Student: The target is the DUF5675 domain-containing protein from Vibrio algivorus: MPELPVYHLKRRYFGFGTFSDWYDVQGNLICNTVEQPWNNNEVGASCVKEGVYVISPFDSPSHGDVYILSAPQLGVTKTPEEGGTRSLCEIHVANTPSELKGCIAPGESFGVVNNQWAVVSSQKAFDKLKELLDNKPAILVIGKA

The starting minibinder is: MTKKEQVQELLKEIESHGFEVEKRKKVTGDIYIATNKPKDIDILILLSNDDKINAPSSADPFPYVDIETEEIIKRFLN

In silico complex, binder last:
Amino acid sequence: MPELPVYHLKRRYFGFGTFSDWYDVQGNLICNTVEQPWNNNEVGASCVKEGVYVISPFDSPSHGDVYILSAPQLGVTKTPEEGGTRSLCEIHVANTPSELKGCIAPGESFGVVNNQWAVVSSQKAFDKLKELLDNKPAILVIGKA
Amino acid sequence: MTKKEQVQELLKEIESHGFEVEKRKKVTGDIYIATNKPKDIDILILLSNDDKINAPSSADPFPYVDIETEEIIKRFLN
Repeated sequence: MPELPVYHLKRRYFGFGTFSDWYDVQGNLICNTVEQPWNNNEVGASCVKEGVYVISPFDSPSHGDVYILSAPQLGVTKTPEEGGTRSLCEIHVANTPSELKGCIAPGESFGVVNNQWAVVSSQKAFDKLKELLDNKPAILVIGKA
Repeated sequence: MTKKEQVQELLKEIESHGFEVEKRKKVTGDIYIATNKPKDIDILILLSNDDKINAPSSADPFPYVDIETEEIIKRFLN
């Protein structure tokens, strides 16, 4: 049985966004991330629930070659046709919470962009993350820091 | 007092309220992550390269940008 590599997303919740550290199992910090604030799992307006996700390569109509979250037990499916409460929750390039609708954006650090707390160097961080993930699925454990 | 010195005084005040502080030096400036797990409060502090202090708190809905350290103390620690 193949074992998927495990990563941990350690969230800090703010009223304007959710800011996280992405760790491997050795405790190495891989990148930072930004998400929308928690808003009661509201479609388009909230980060997703905490829990254990499978992330996998996905060809996003809007964002190209990205990763997508799946946890059917938490109501998160890849596509709307699979019937989840949430769907099309991707990991993709972006900087600010206002650019996101339930997706996760990686960055090389936290910063301020357009008067918003944000991640910076998102493309560079995402390229490194995709290289590490090697176009294969992984487990992402999303929880509070 | 320089902005750097102001941030150092702010960090002393934050630590006196039971926060643990991690420093990160990044291309965006100096970043400090202050955590108080018993109170469930996080503060992200950026002293940017243009000497602006940005210090949102999880206890306050506003993303304070270019804020004075006395205001941070007043809002977050009192």

Tutor: Every structure here is a computed model of target and binder together, and every outcome is a prediction rather than a measurement.

Student: In the first trial, is Leu44Arg + Pro56Tyr predicted to bind worse than the starting design?

Tutor: Yes, far worse. Binder Leu44 lies against target Phe14, Phe19 and Trp117, and binder Pro56 against target Phe14, Phe16 and Trp117. The variant has no reliable placement. A charge or a bulky ring may fit poorly among these aromatics. The starting design remains the incumbent.

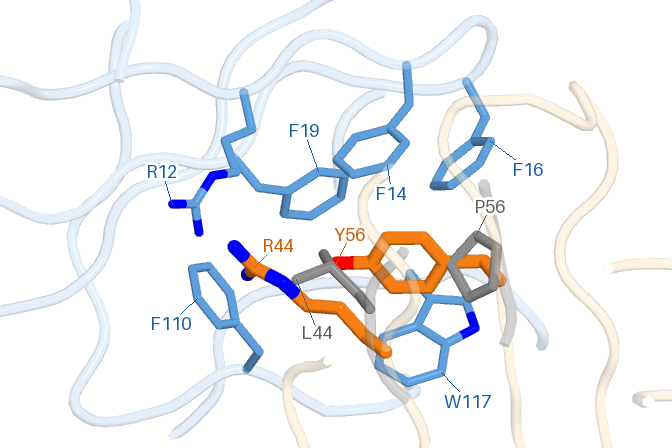
Leu44Arg + Pro56Tyr near target Phe14, Phe16, Phe19 and Trp117, with old side chains gray, new ones orange and target residues blue. Here and below, any dashes link polar atoms that lie close in one sampled model; the discussion ignores those that don't recur across predictions.

Student: Does Lys37Met + Pro61Val make the modelled binder stickier?

Tutor: No, less sticky, so it is dropped. Before and after, these loop positions only graze the target, 37 at Ala145 and 61 at Gly15 and Phe16. The contacts don't explain the loss.

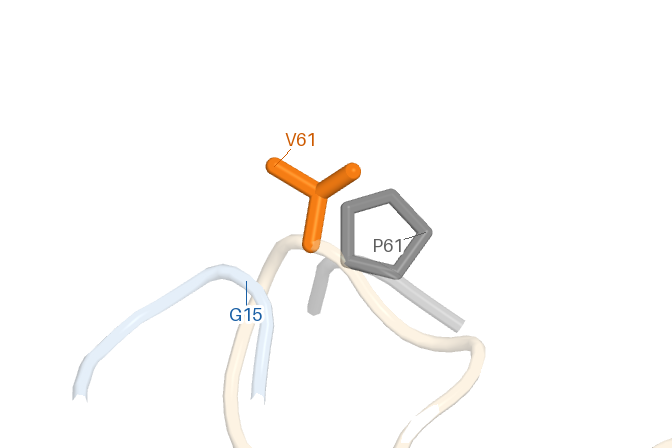
Pro61Val beside target Gly15.

Student: After Arg24Trp + Ile33Glu, does predicted binding go down?

Tutor: Yes, steeply, and the incumbent stays. Binder Arg24, on the first strand, forms a salt bridge with target Asp21, despite the like charge of target Arg12 nearby. Binder Ile33 rests against that arginine. The variant's position is uncertain, and losing either the bridge or the nonpolar contact could be responsible.

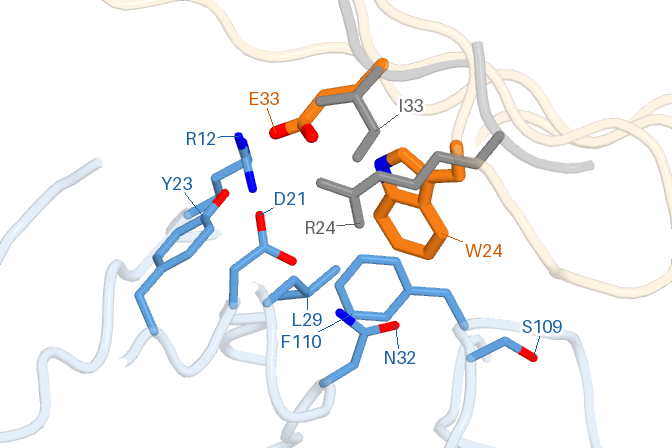
Arg24Trp + Ile33Glu overlaid on the earlier pose, near target Arg12 and Asp21.

Student: Is Ile31His + Leu44Gly expected to bind worse than the incumbent?

Tutor: Yes, much worse, with no dependable pose, so it is discarded. Binder Ile31 meets target Phe110, and histidine is more polar. Glycine at 44 removes the side chain facing the target's aromatic patch. Both plausibly give up hydrophobic contact.

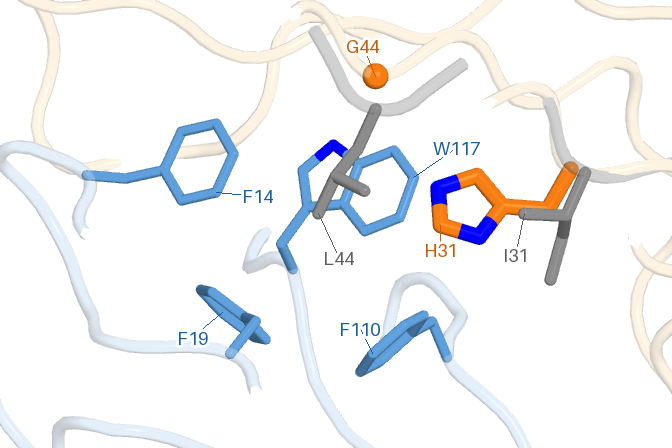
Ile31His + Leu44Gly overlaid on the earlier pose, near target Phe14, Phe19, Phe110 and Trp117.

Student: Does Asp42Ile + Phe62Tyr make the binder stickier in the prediction?

Tutor: No, far less sticky, and it is rejected. Binder Asp42, on the third strand, makes a salt bridge with target Arg12, while binder Phe62 just brushes target Phe16. Isoleucine cannot pair with a charge, which may matter, but the variant's placement is too uncertain to tell.

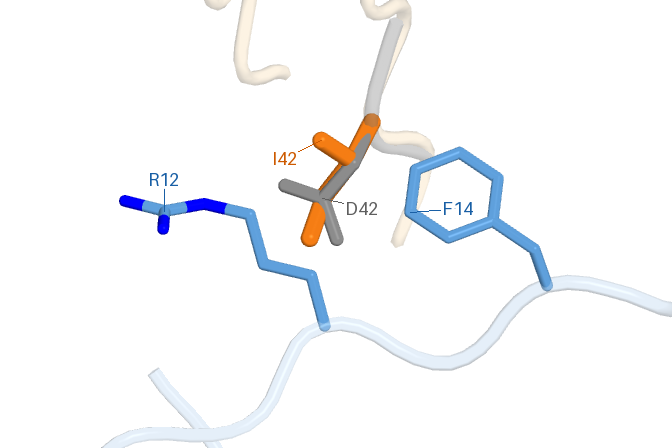
Asp42Ile overlaid on the earlier pose, near target Arg12 and Phe14.

Student: With Ile33Val + Ser57Leu, does computed binding fall?

Tutor: Yes, sharply, leaving no credible pose and the same incumbent. Valine shortens the side chain lying against target Arg12. Leucine adds bulk on the fourth strand, where binder Ser57 hardly reaches target Phe14. Those contacts alone don't explain so large a fall.

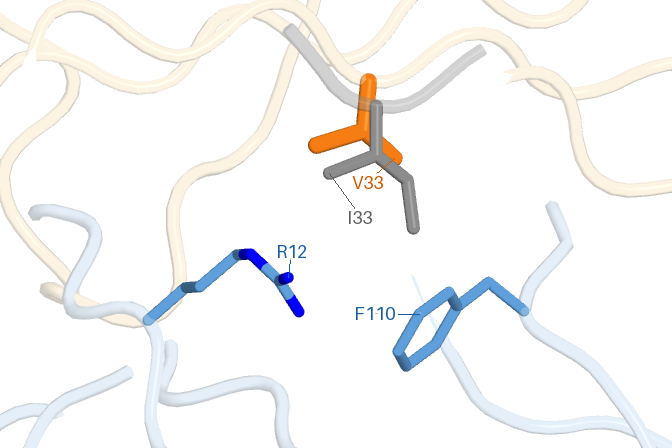
Ile33Val overlaid on the earlier pose, near target Arg12 and Phe110.

Student: Is Ile45Val + Ser58Asp a worse predicted binder than the incumbent?

Tutor: Yes, worse, so it is set aside. Binder position 45 skims target Trp117 either way. Binder Ser58 sits against target Phe14, whereas aspartate only grazes target Gly15. Binder Phe62 and Pro63 gain contact with target Asn115, but binder Asn54 leaves target Val112 and Trp117, suggesting an unhelpful shift.

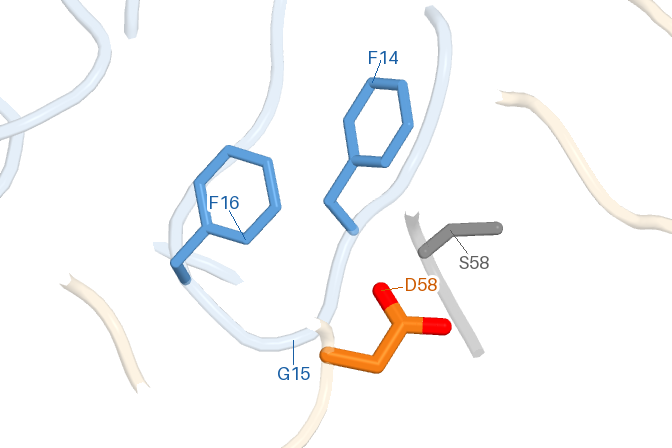
Ser58Asp near target Phe14, Gly15 and Phe16, with the old binder overlaid on the new pose.

Student: Does Ile31Phe + Val65Thr make the modelled binder stickier?

Tutor: Yes, stickier, and it becomes the incumbent. Binder Phe31, on the second strand, keeps target Phe110 and also reaches Trp117. Binder Thr65 meets target Val112, as valine does. The backbone of binder Pro63 gains a hydrogen bond to target Trp117, while binder Thr28 loses one to the backbone of target Phe110. The wider aromatic contact may help, though neither mutation is tested alone.

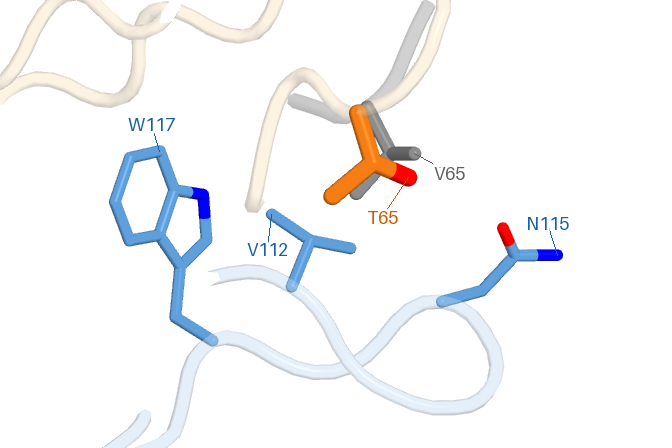
Val65Thr near target Val112, Asn115 and Trp117.

Student: After Asp40Gly + Phe62Leu, does predicted binding go down?

Tutor: Yes, it goes down, and neither is kept. Glycine gives up the salt bridge between binder Asp40 and target Lys144. Binder Leu62 has no lasting target contact, and binder Pro63 loses its hydrogen bond. Either lost polar interaction could contribute.

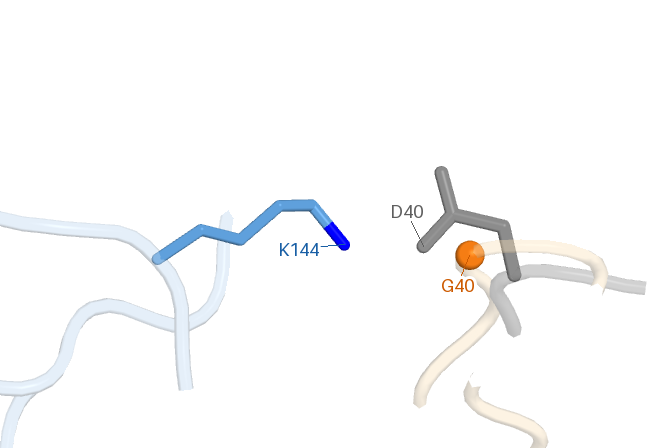
Asp40Gly beside target Lys144.

Student: Is Asp40Tyr + Phe62Asp expected to bind worse than the incumbent?

Tutor: Yes, far worse, so it goes too. Binder Tyr40 leans on target Lys144 but cannot replace the salt bridge, and binder Asp62 loses the light touch on target Phe16. Contacts elsewhere come and go. Both trials at 40 are consistent with the lysine favoring an acid, although both also change 62.

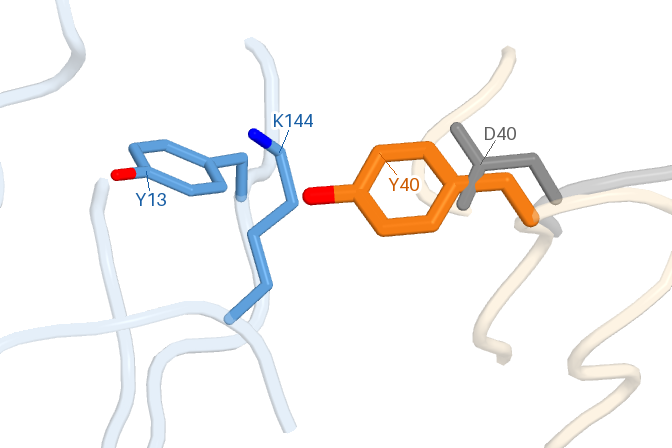
Asp40Tyr near target Tyr13 and Lys144.

Student: Does Ile33Leu + Leu44Tyr make the binder stickier in the prediction?

Tutor: No, much less sticky, and the incumbent stands. Binder Ile33 meets target Arg12, and binder Leu44 now meets target Phe14 and Trp117. The variant cannot be placed with confidence. Tyrosine may push a hydroxyl into a nonpolar site, or leucine's different branching may fit badly at 33.

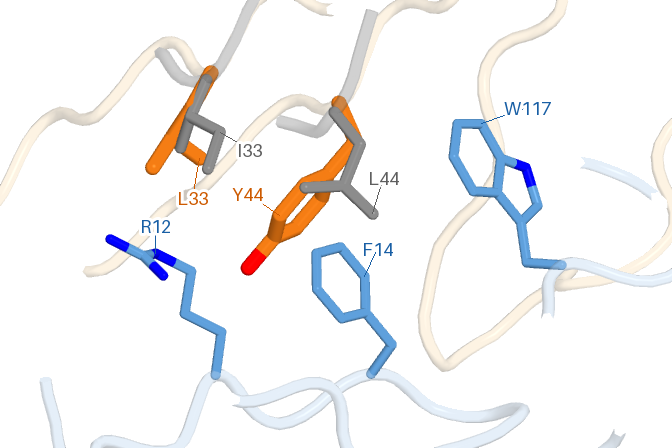
Ile33Leu + Leu44Tyr overlaid on the earlier pose, near target Arg12, Phe14 and Trp117.

Student: With Leu44Phe + Phe62Asn, does computed binding fall?

Tutor: No, it rises, giving a new incumbent. Binder Phe44 keeps target Phe14 and Trp117 and adds Phe19 and Phe110. Binder Pro56 regains contact with target Phe14, and position 62 still only brushes target Phe16. A ring without tyrosine's hydroxyl probably fills this aromatic site well, though the pairing prevents giving it sole credit.

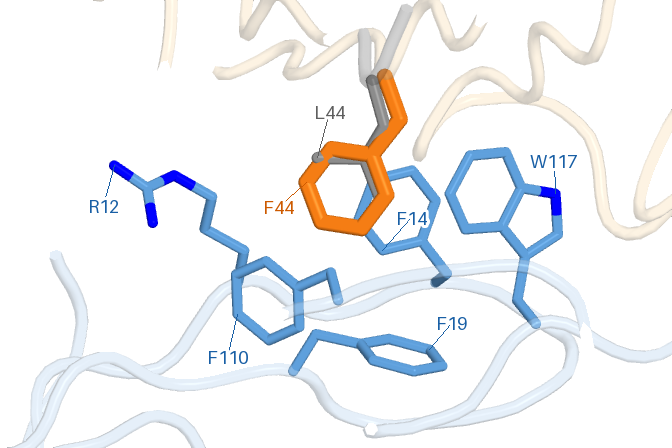
Leu44Phe among target Arg12, Phe14, Phe19, Phe110 and Trp117.

Student: Is Phe44Ile + Ala55Tyr a worse predicted binder than the incumbent?

Tutor: Yes, far worse, without a trustworthy pose, so both are dropped. Isoleucine removes the ring touching four target aromatics. Tyrosine adds bulk where binder Ala55, on the fourth strand, lightly meets target Trp117. Underfilling one site or crowding the other could explain it.

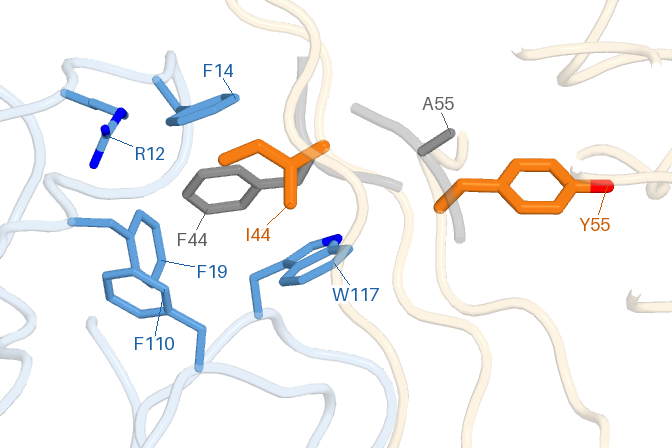
Phe44Ile + Ala55Tyr overlaid on the earlier pose, near target Phe14, Phe19, Phe110 and Trp117.

Student: Does Pro56Ala + Pro63Gly make the modelled binder stickier?

Tutor: Yes, stickier, and it takes over as incumbent. Binder Ala56 retains proline's contacts with target Phe14, Phe16 and Trp117. In the loop, Gly63 gives up the hydrogen bond to target Trp117 and only skims target Phe16. Binder Thr28 recovers its hydrogen bond and binder Phe44 reaches target Arg12, although binder Asp42 loses its salt bridge. Removing two rigid prolines may let the backbone settle more comfortably.

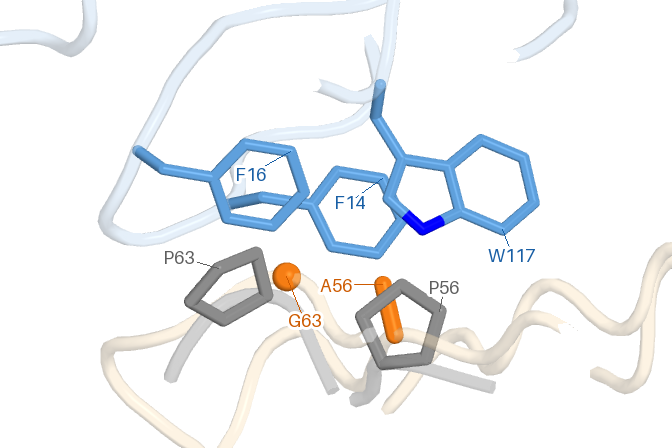
Pro56Ala + Pro63Gly near target Phe14, Phe16 and Trp117.

Student: After Leu46Tyr + Ser58Glu, does predicted binding go down?

Tutor: No, it stays about level, so the incumbent holds. Binder Tyr46 adds target Val112 to leucine's Gly111 and Trp117. Binder Glu58 keeps target Phe14, reaches Arg12 and hydrogen-bonds to the Tyr13 backbone, and binder Asp42 regains its bridge. However, binder Thr28 loses its hydrogen bond, and so does the backbone of binder Ala55, which in the incumbent bonds to target Trp117. Gains and losses seem to cancel.

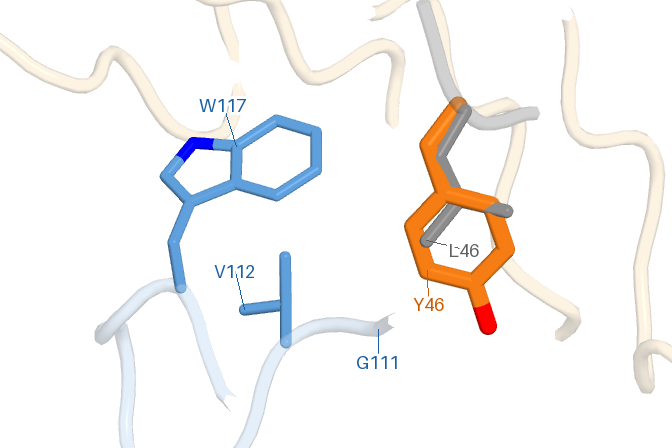
Leu46Tyr near target Gly111, Val112 and Trp117.

Student: Is Ala55Val + Ala56Ile expected to bind worse than the incumbent?

Tutor: Yes, much worse, and it is rejected. Binder Ile56 touches the same three aromatics as alanine, but the backbones of binder residues 55 and 64 lose their hydrogen bonds to target Trp117. Binder Thr28 loses its bond too. Branched side chains may prevent a close approach, and the return of binder Asp42's bridge does not compensate.

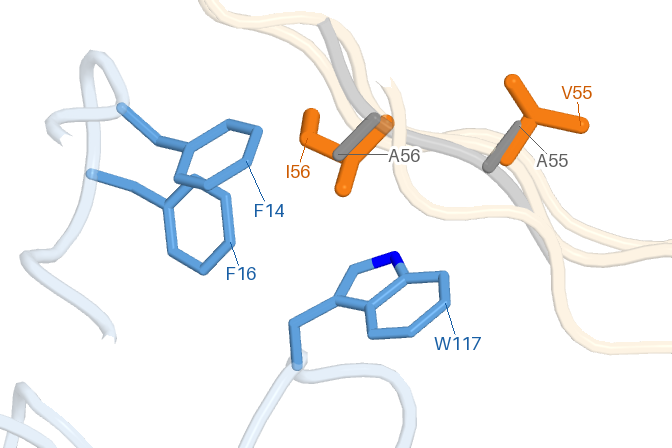
Ala55Val + Ala56Ile near target Phe14, Phe16 and Trp117.

Student: Does Ala55Leu + Gly63Asp make the binder stickier in the prediction?

Tutor: No, less sticky, so the incumbent stays. Binder Asp63 makes fuller contact with target Trp117 than glycine, but binder Leu55 loses the backbone hydrogen bond to it. Again binder Thr28 loses its bond while Asp42 regains its bridge. Every larger residue tried at 55 accompanies a loss, suggesting little room there.

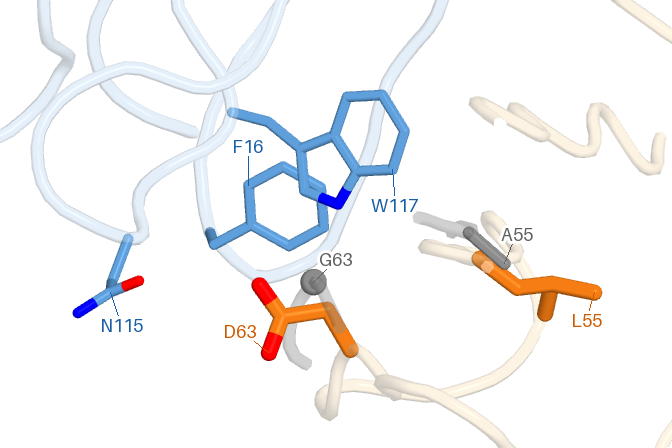
Ala55Leu + Gly63Asp near target Phe16, Asn115 and Trp117.

Student: Which design is best overall?

Tutor: The one carrying Ile31Phe + Leu44Phe + Pro56Ala + Phe62Asn + Pro63Gly + Val65Thr. It has a confidently modelled interface and is predicted to bind far better than the start. Its sequence is: MTKKEQVQELLKEIESHGFEVEKRKKVTGDFYIATNKPKDIDIFILLSNDDKINAASSADPNGYTDIETEEIIKRFLN

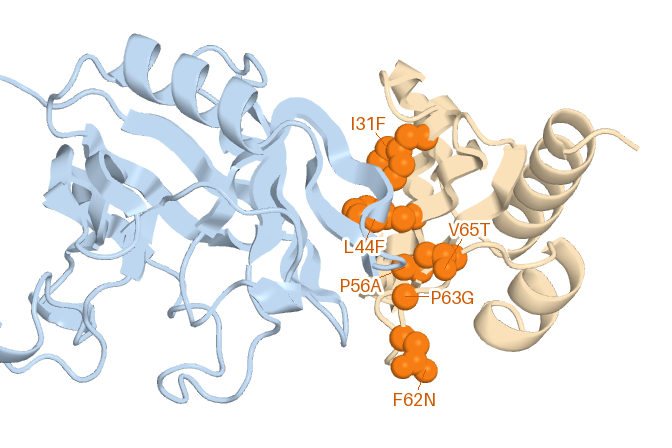
The whole final complex, with the target pale blue, the binder pale orange and side chains that differ from the start as orange spheres.

Student: What does this target want from a binder?

Tutor: The predictions favor nonpolar cover for the target's aromatic patch of Phe14, Phe16, Phe19, Phe110 and Trp117. On the binder, that means phenylalanine at 31 and 44, leucine or perhaps tyrosine at 46, and small alanines at 55 and 56, with the backbones of 55 and 64 hydrogen-bonding to target Trp117. Glycine at 63 accompanies that fit, while Asn54 and Thr65 meet target Val112.

Around the patch, they favor keeping binder Arg24 opposite target Asp21, binder Asp40 opposite target Lys144, and binder Thr28 by the backbone of target Phe110. Binder Ile33 and Asp42 sit against target Arg12, though that salt bridge appears dispensable.

They disfavor bulk at 55 and 56, arginine, glycine, tyrosine or isoleucine at 44, and replacing Ile33 or Asp40. Since every trial pairs two mutations, each preference for a single position remains an inference.